# Designing a minibinder against a bacterial F5/8 type C domain-containing protein

The target is a bacterial F5/8 type C domain-containing protein.

Target sequence: MRKIMINQAAEHAPSSDLNFLDLEHLAQVEFTSECPEHPVESALLLTGDSGAGWQAASAGEQTIRLVFDQPLTIEHIFLMFDEQQQSRTQEFILLWLMDNEDAYREILRQQYHFSPPGTTREIEHYEVRLNQLKVLELRIMPDIGGGEACAGLKQLRLA

Starting binder: MTNKELIEDAEKRMAKLLKKYAEAEIIEALLEPIYDPDDPGKIKAVDVIVIYREGNKLTWLTI

Modelled complex:
Amino acid sequence: MRKIMINQAAEHAPSSDLNFLDLEHLAQVEFTSECPEHPVESALLLTGDSGAGWQAASAGEQTIRLVFDQPLTIEHIFLMFDEQQQSRTQEFILLWLMDNEDAYREILRQQYHFSPPGTTREIEHYEVRLNQLKVLELRIMPDIGGGEACAGLKQLRLA
Amino acid sequence: MTNKELIEDAEKRMAKLLKKYAEAEIIEALLEPIYDPDDPGKIKAVDVIVIYREGNKLTWLTI
Repeated sequence: MRKIMINQAAEHAPSSDLNFLDLEHLAQVEFTSECPEHPVESALLLTGDSGAGWQAASAGEQTIRLVFDQPLTIEHIFLMFDEQQQSRTQEFILLWLMDNEDAYREILRQQYHFSPPGTTREIEHYEVRLNQLKVLELRIMPDIGGGEACAGLKQLRLA
Repeated sequence: MTNKELIEDAEKRMAKLLKKYAEAEIIEALLEPIYDPDDPGKIKAVDVIVIYREGNKLTWLTI
């Protein structure tokens, strides 16, 4: 009898069924700031341990933008954020630009409340259909209440 | 597509989203027609906007 073993579906994503894009070779990254020890590529590269990911060098809103060499279709966006130290409400906005268009379109905006030690990690998986994607933009306000929090991004994956 | 067909397609997309987020607290769900600037009575697209809360997050989804 022919038999096929399947993986039990993961709560967040069946990563065994997805091939993450190699962003290093597909896009250039634009960003507003970074700590030298936590550069933006730490959140984007597929190789090795990403560690703490990217950390901004300044407080307030930050932007990370992927500019693809060639337009492509994306069906999955994965995001991970960590906050181990302070309670804050983060807001991010995902925007995209279709090739040959001048205006960004909003994918979503989301607020998430961290409350260490209980709630310290945000893990997101969005199913999308971004045809002819040229630019993906992530805007992060680390604390909607204001203050001196610096944004971080542990992981961004696309598929 | 006609205006009616675009609205009906958006209603189907909204129904799927509301089913997907049935365990969430739905704060607002609406259809937003986008009109042709050259023909104000003609709809060229309809956005589906769902605002929902799940535990520690609040999301504004536009599709």

None of these binders was made or assayed; all structures and binding effects are predictions.

## 1. Tyr52Trp and Leu58Trp

Q: Binder Tyr52 has no lasting target contact, while Leu58 hydrogen-bonds to target Gln111, backbone to backbone. What do tryptophans do here?

A: Predicted binding is reduced, so the starting design remains the parent. Trp58 keeps the backbone bond and Trp52 gains no contact. Binder Trp60 stops resting on Gln111, perhaps through crowding.

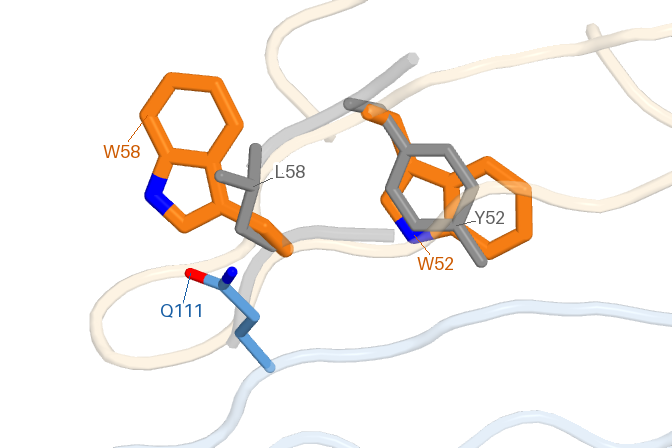
Leu58Trp and Tyr52Trp with target Gln111, showing old side chains in gray, new ones in orange and the target in blue. In every panel, a dashed line is a polar contact in that particular model; a bond that most other predictions lack is treated as absent in the text.

## 2. Ala45Glu and Trp60Arg

Q: Ala45 makes no regular contact. Trp60 pairs with the backbone of target Arg109 and lies against Arg109 and Gln111. Does adding charges help?

A: Predicted binding is essentially unchanged, and the parent stays. Glu45 forms a salt bridge with target Arg105, and Arg60 with target Glu106. Repulsion between Arg60 and Arg109 may offset these gains.

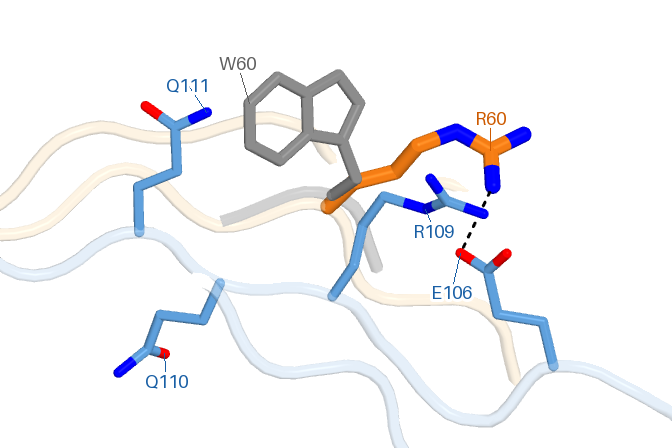
Trp60Arg with target Glu106, Arg109 and Gln111.

## 3. Lys57Leu and Thr59Val

Q: Lys57 lies against target Gln110 and Tyr112 and forms a salt bridge with Glu124. Thr59 hydrogen-bonds to Gln110. How do nonpolar replacements fare?

A: The calculation strongly disfavors them and finds no reliable binding arrangement. Losing the polar interactions is a likely cause, though the two mutations cannot be separated.

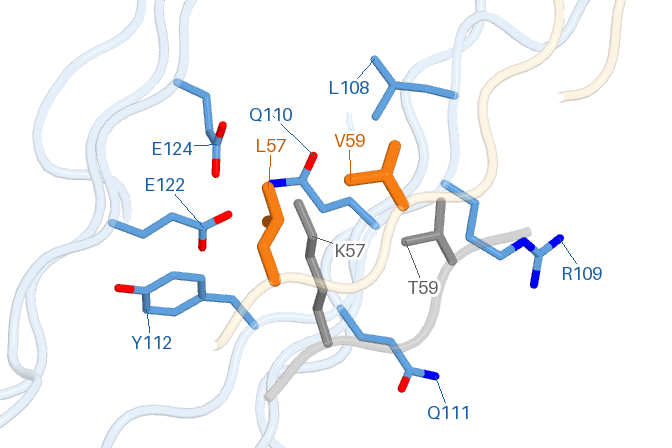
Lys57Leu and Thr59Val with target Gln110, Tyr112 and Glu124.

## 4. Ala45Glu and Gly55Pro

Q: Neither Ala45, in the binder's second strand, nor loop residue Gly55 consistently touches the target. Does replacing them matter?

A: Predicted binding is improved, and this variant becomes the parent. Glu45 again pairs with target Arg105, while Pro55 makes no contact but may stiffen the loop. Either or both could contribute.

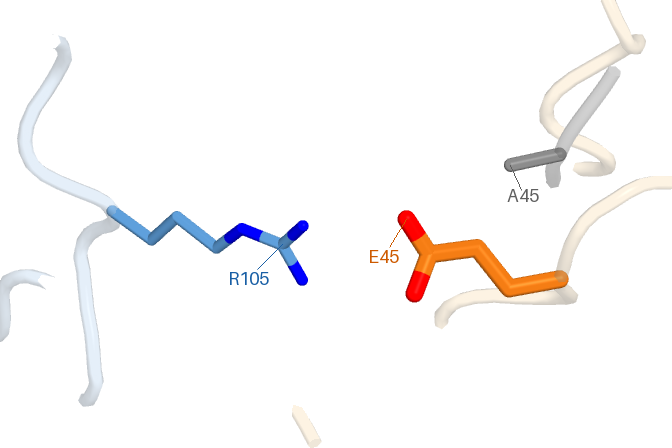
Ala45Glu with target Arg105.

## 5. Lys20Asn and Trp60Ile

Q: Lys20, in the binder's helix, grazes target His125 and Glu127, and Trp60 covers target Arg109 and Gln111. What follows from shrinking both?

A: The calculation disfavors the variant. Asn20 has no lasting contact, and Ile60 keeps Arg109 but loses Gln111. These losses may add up, but neither is isolated.

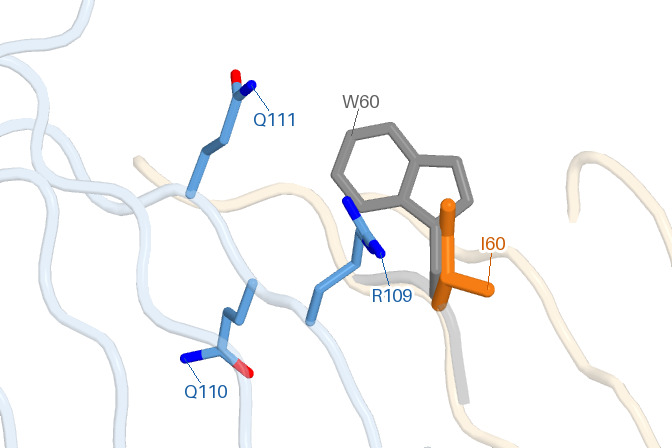
Trp60Ile with target Arg109 and Gln111.

## 6. Trp60Glu and Leu61Val

Q: Trp60 meets target Arg109 and Gln111, and Leu61 rests on target Leu108. What happens with an acid and a shorter hydrophobic residue?

A: Predicted binding is sharply reduced, with no dependable complex. Valine may be too short to reach Leu108, although the glutamate's share cannot be judged from this variant.

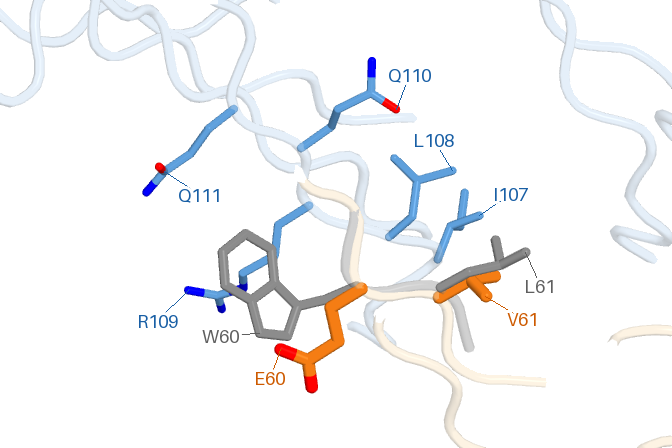
Trp60Glu and Leu61Val with target Leu108, Arg109 and Gln111.

## 7. Lys16Tyr and Thr62Ala

Q: Helix residue Lys16 forms a salt bridge with target Glu127, and Thr62 pairs with the backbone of target Ile107. What is the effect of replacing both?

A: Predicted binding is about the same, so neither mutation is kept. Tyr16 hydrogen-bonds to Glu127, possibly compensating for the bridge, and Ala62 retains the backbone bond.

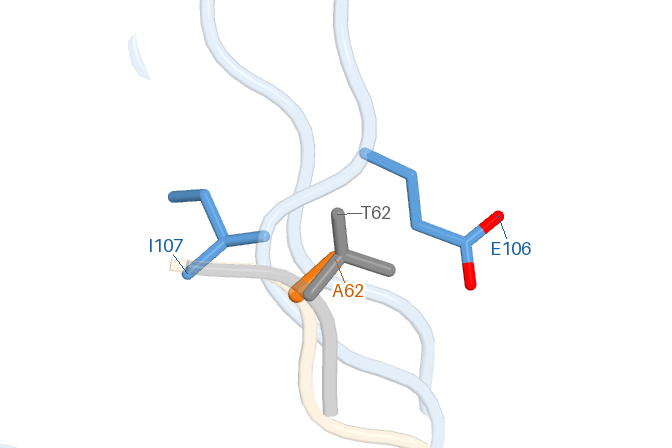
Thr62Ala with target Glu106 and Ile107.

## 8. Leu58Pro and Leu61Met

Q: Leu58 bonds to the backbone of target Gln111, and Leu61 touches target Leu108. How do proline and methionine compare?

A: They are heavily disfavored by the calculation, which cannot place the binder reliably. Proline lacks an amide hydrogen and probably disrupts strand pairing; methionine may also fit poorly.

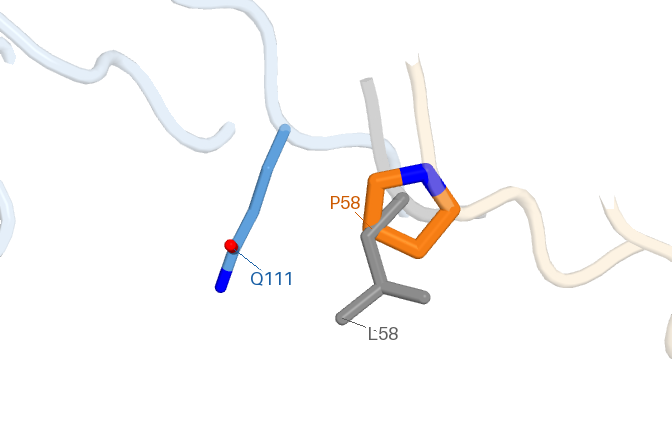
Leu58Pro with target Gln111.

## 9. Ile51Arg and Trp60Glu

Q: Ile51, in the second strand, has no regular target partner, while Trp60 leans on target Arg109 and Gln111. What if both become charged?

A: Predicted binding is roughly unchanged, and the parent stands. Arg51 finds no partner, and Glu60 keeps the backbone bond to Arg109 despite sitting near acidic target Glu106. Tryptophan thus appears dispensable, which casts suspicion on Leu61Val in variant 6.

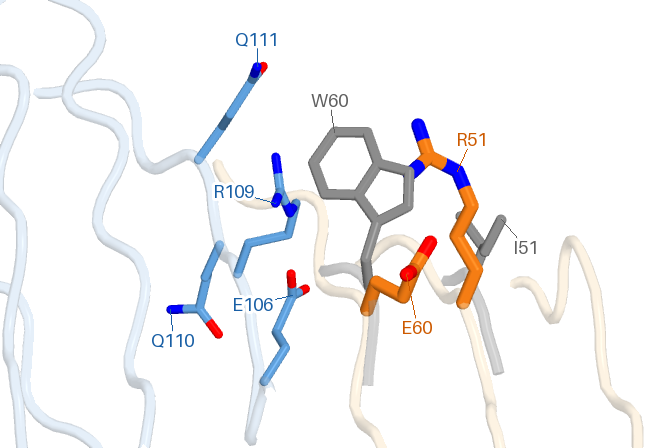
Trp60Glu and Ile51Arg with target Glu106 and Arg109.

## 10. Lys16Glu and Asn56Met

Q: Lys16 pairs with target Glu127. Loop residue Asn56 touches target Tyr112 and bonds to the backbone of His113. How does this combination fare?

A: Predicted binding is greatly reduced, and no trustworthy complex emerges. Glu16 may repel Glu127, and methionine may not support the loop shape that asparagine allows.

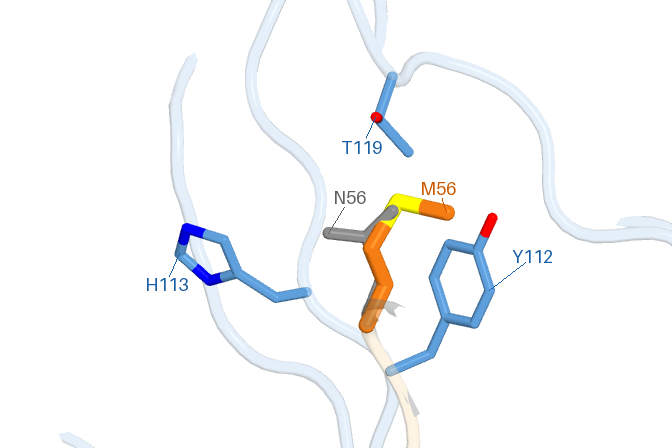
Asn56Met with target Tyr112, His113 and Thr119.

## 11. Trp60Arg and Thr62Val

Q: Trp60 and Thr62 pair with the backbones of target Arg109 and Ile107, respectively. What do arginine and valine bring?

A: The calculation favors this variant, making it the new parent. Both backbone bonds persist, and Arg60 adds a salt bridge to target Glu106. Valine suits strands and may contribute, since variant 2 also carries Arg60 without a net gain.

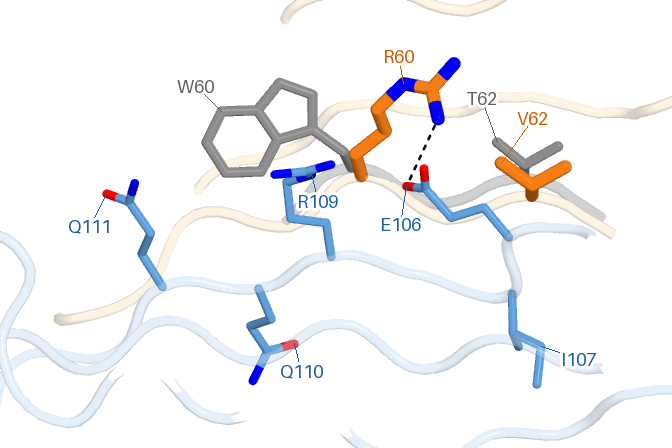
Trp60Arg and Thr62Val with target Glu106, Ile107 and Arg109.

## 12. Glu54Lys and Leu58Trp

Q: Glu54, in the second strand, lacks a lasting contact, and Leu58 bonds to the backbone of target Gln111. What do a reversed charge and a large ring do?

A: Predicted binding is reduced. Trp58 keeps the bond and settles against target Arg109 and Gln111, so the contacts do not explain the decline.

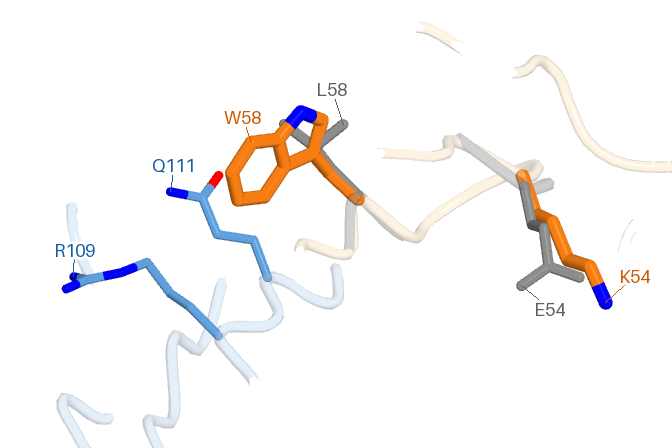
Leu58Trp and Glu54Lys with target Arg109 and Gln111.

## 13. Asn56Phe and Leu61Tyr

Q: Asn56 contacts target Tyr112 and His113, and Leu61 meets target Leu108. Do aromatic residues suit these sites?

A: The pair is strongly disfavored by the calculation, leaving the binder's placement uncertain. Either ring may be too bulky for its site.

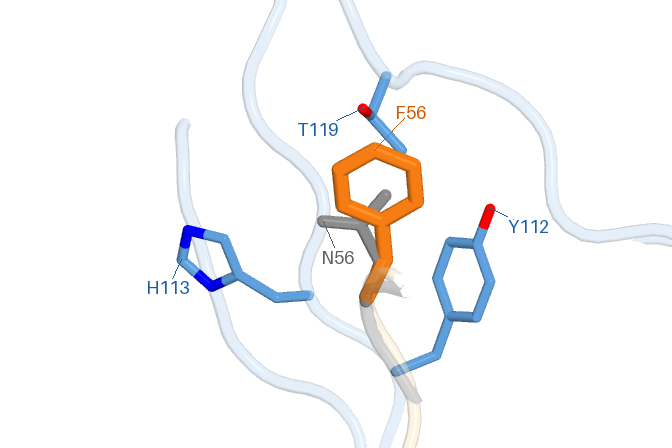
Asn56Phe with target Tyr112, His113 and Thr119.

## 14. Leu58Lys and Leu61Tyr

Q: Leu58 pairs with target Gln111, and Leu61 sits against target Leu108. What happens when both become more polar?

A: Predicted binding is much reduced. Lys58 preserves the backbone bond, but Tyr61 leaves Leu108 and hydrogen-bonds to the backbone of target Glu127. The lost hydrophobic contact is a plausible cause.

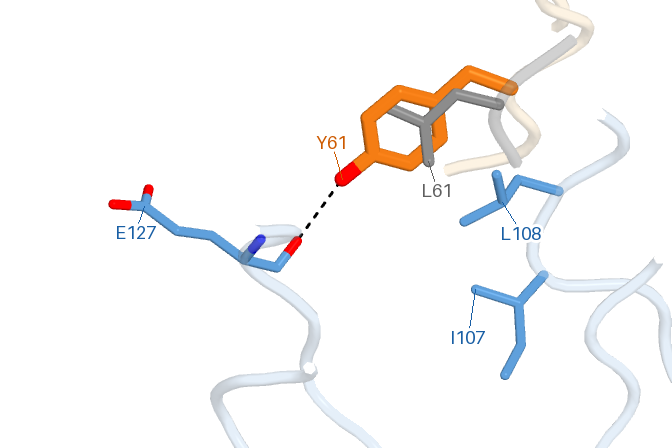
Leu61Tyr with target Ile107, Leu108 and Glu127.

## 15. Ile51Thr, Tyr52Trp and Leu58Ile

Q: Ile51 and Tyr52 have no persistent target contacts, and Leu58 has only its backbone pairing with target Gln111. How does changing all three turn out?

A: Predicted binding is improved, and all three mutations carry forward. Ile58 keeps the pairing, and Thr51 makes no contact. Binder Trp52, Thr59 and Leu61 now gather against target Tyr126, and binder Asp47 bridges to target Arg105. These gains may outweigh some lost packing on target Tyr112 and Gln110. Trp52 also appears in the disfavored variant 1, so its surroundings probably matter.

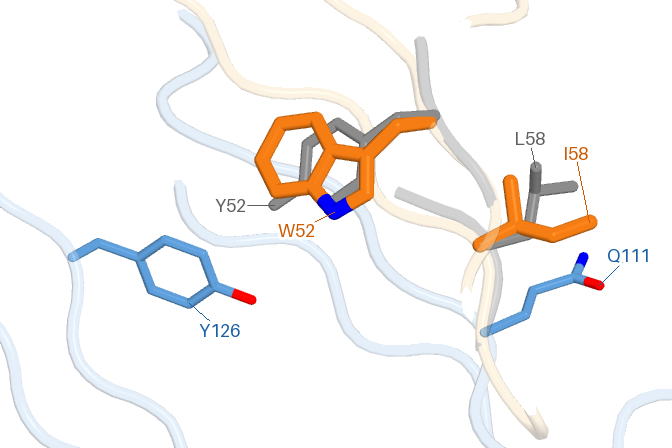
Leu58Ile and Tyr52Trp with target Gln111 and Tyr126.

## 16. Tyr35Pro and Ile58Trp

Q: Tyr35, in the first strand, has no regular target contact, and Ile58 pairs with target Gln111. What do proline and tryptophan change?

A: Predicted binding is effectively unchanged, and the parent is retained. Trp58 adds contact with target Arg109 and Gln111. Tryptophan seems tolerated in this setting, but no variant carrying it here improves on its parent.

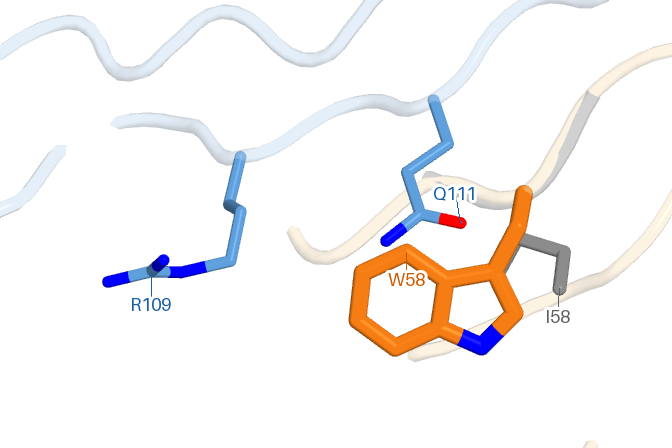
Ile58Trp with target Arg109 and Gln111.

## What the target wants

Variant 15 is the best design, with predicted binding greatly improved over the start and a confidently modelled interface. It carries Ala45Glu, Ile51Thr, Tyr52Trp, Gly55Pro, Leu58Ile, Trp60Arg and Thr62Val.

Final binder: MTNKELIEDAEKRMAKLLKKYAEAEIIEALLEPIYDPDDPGKIKEVDVIVTWREPNKITRLVI

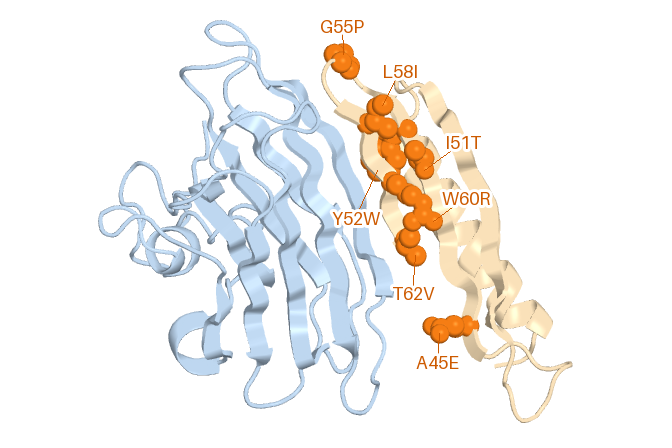
The final complex, with the target pale blue, the binder pale orange and side chains that differ from the start as orange spheres.

The predictions favor a binder that extends the target's sheet, with the backbones of binder positions 56, 58, 60 and 62 paired to target His113, Gln111, Arg109 and Ile107. The favored design matches charges around this strand: binder Glu45 and Asp47 face target Arg105, while binder Lys16, Lys57 and Arg60 face target Glu127, Glu124 and Glu106. Binder Thr59 supplies a hydrogen bond to target Gln110. Hydrophobic contact comes from binder Leu61 against target Ile107, Leu108 and Tyr126, with binder Trp52 also on Tyr126 and binder Ile63 on target Val128.

Because mutations always come in combination, the cautions are inferences. The predictions argue against replacing binder Leu61, putting large hydrophobic residues at 56, making 57 and 59 both nonpolar, or placing proline in the pairing strand.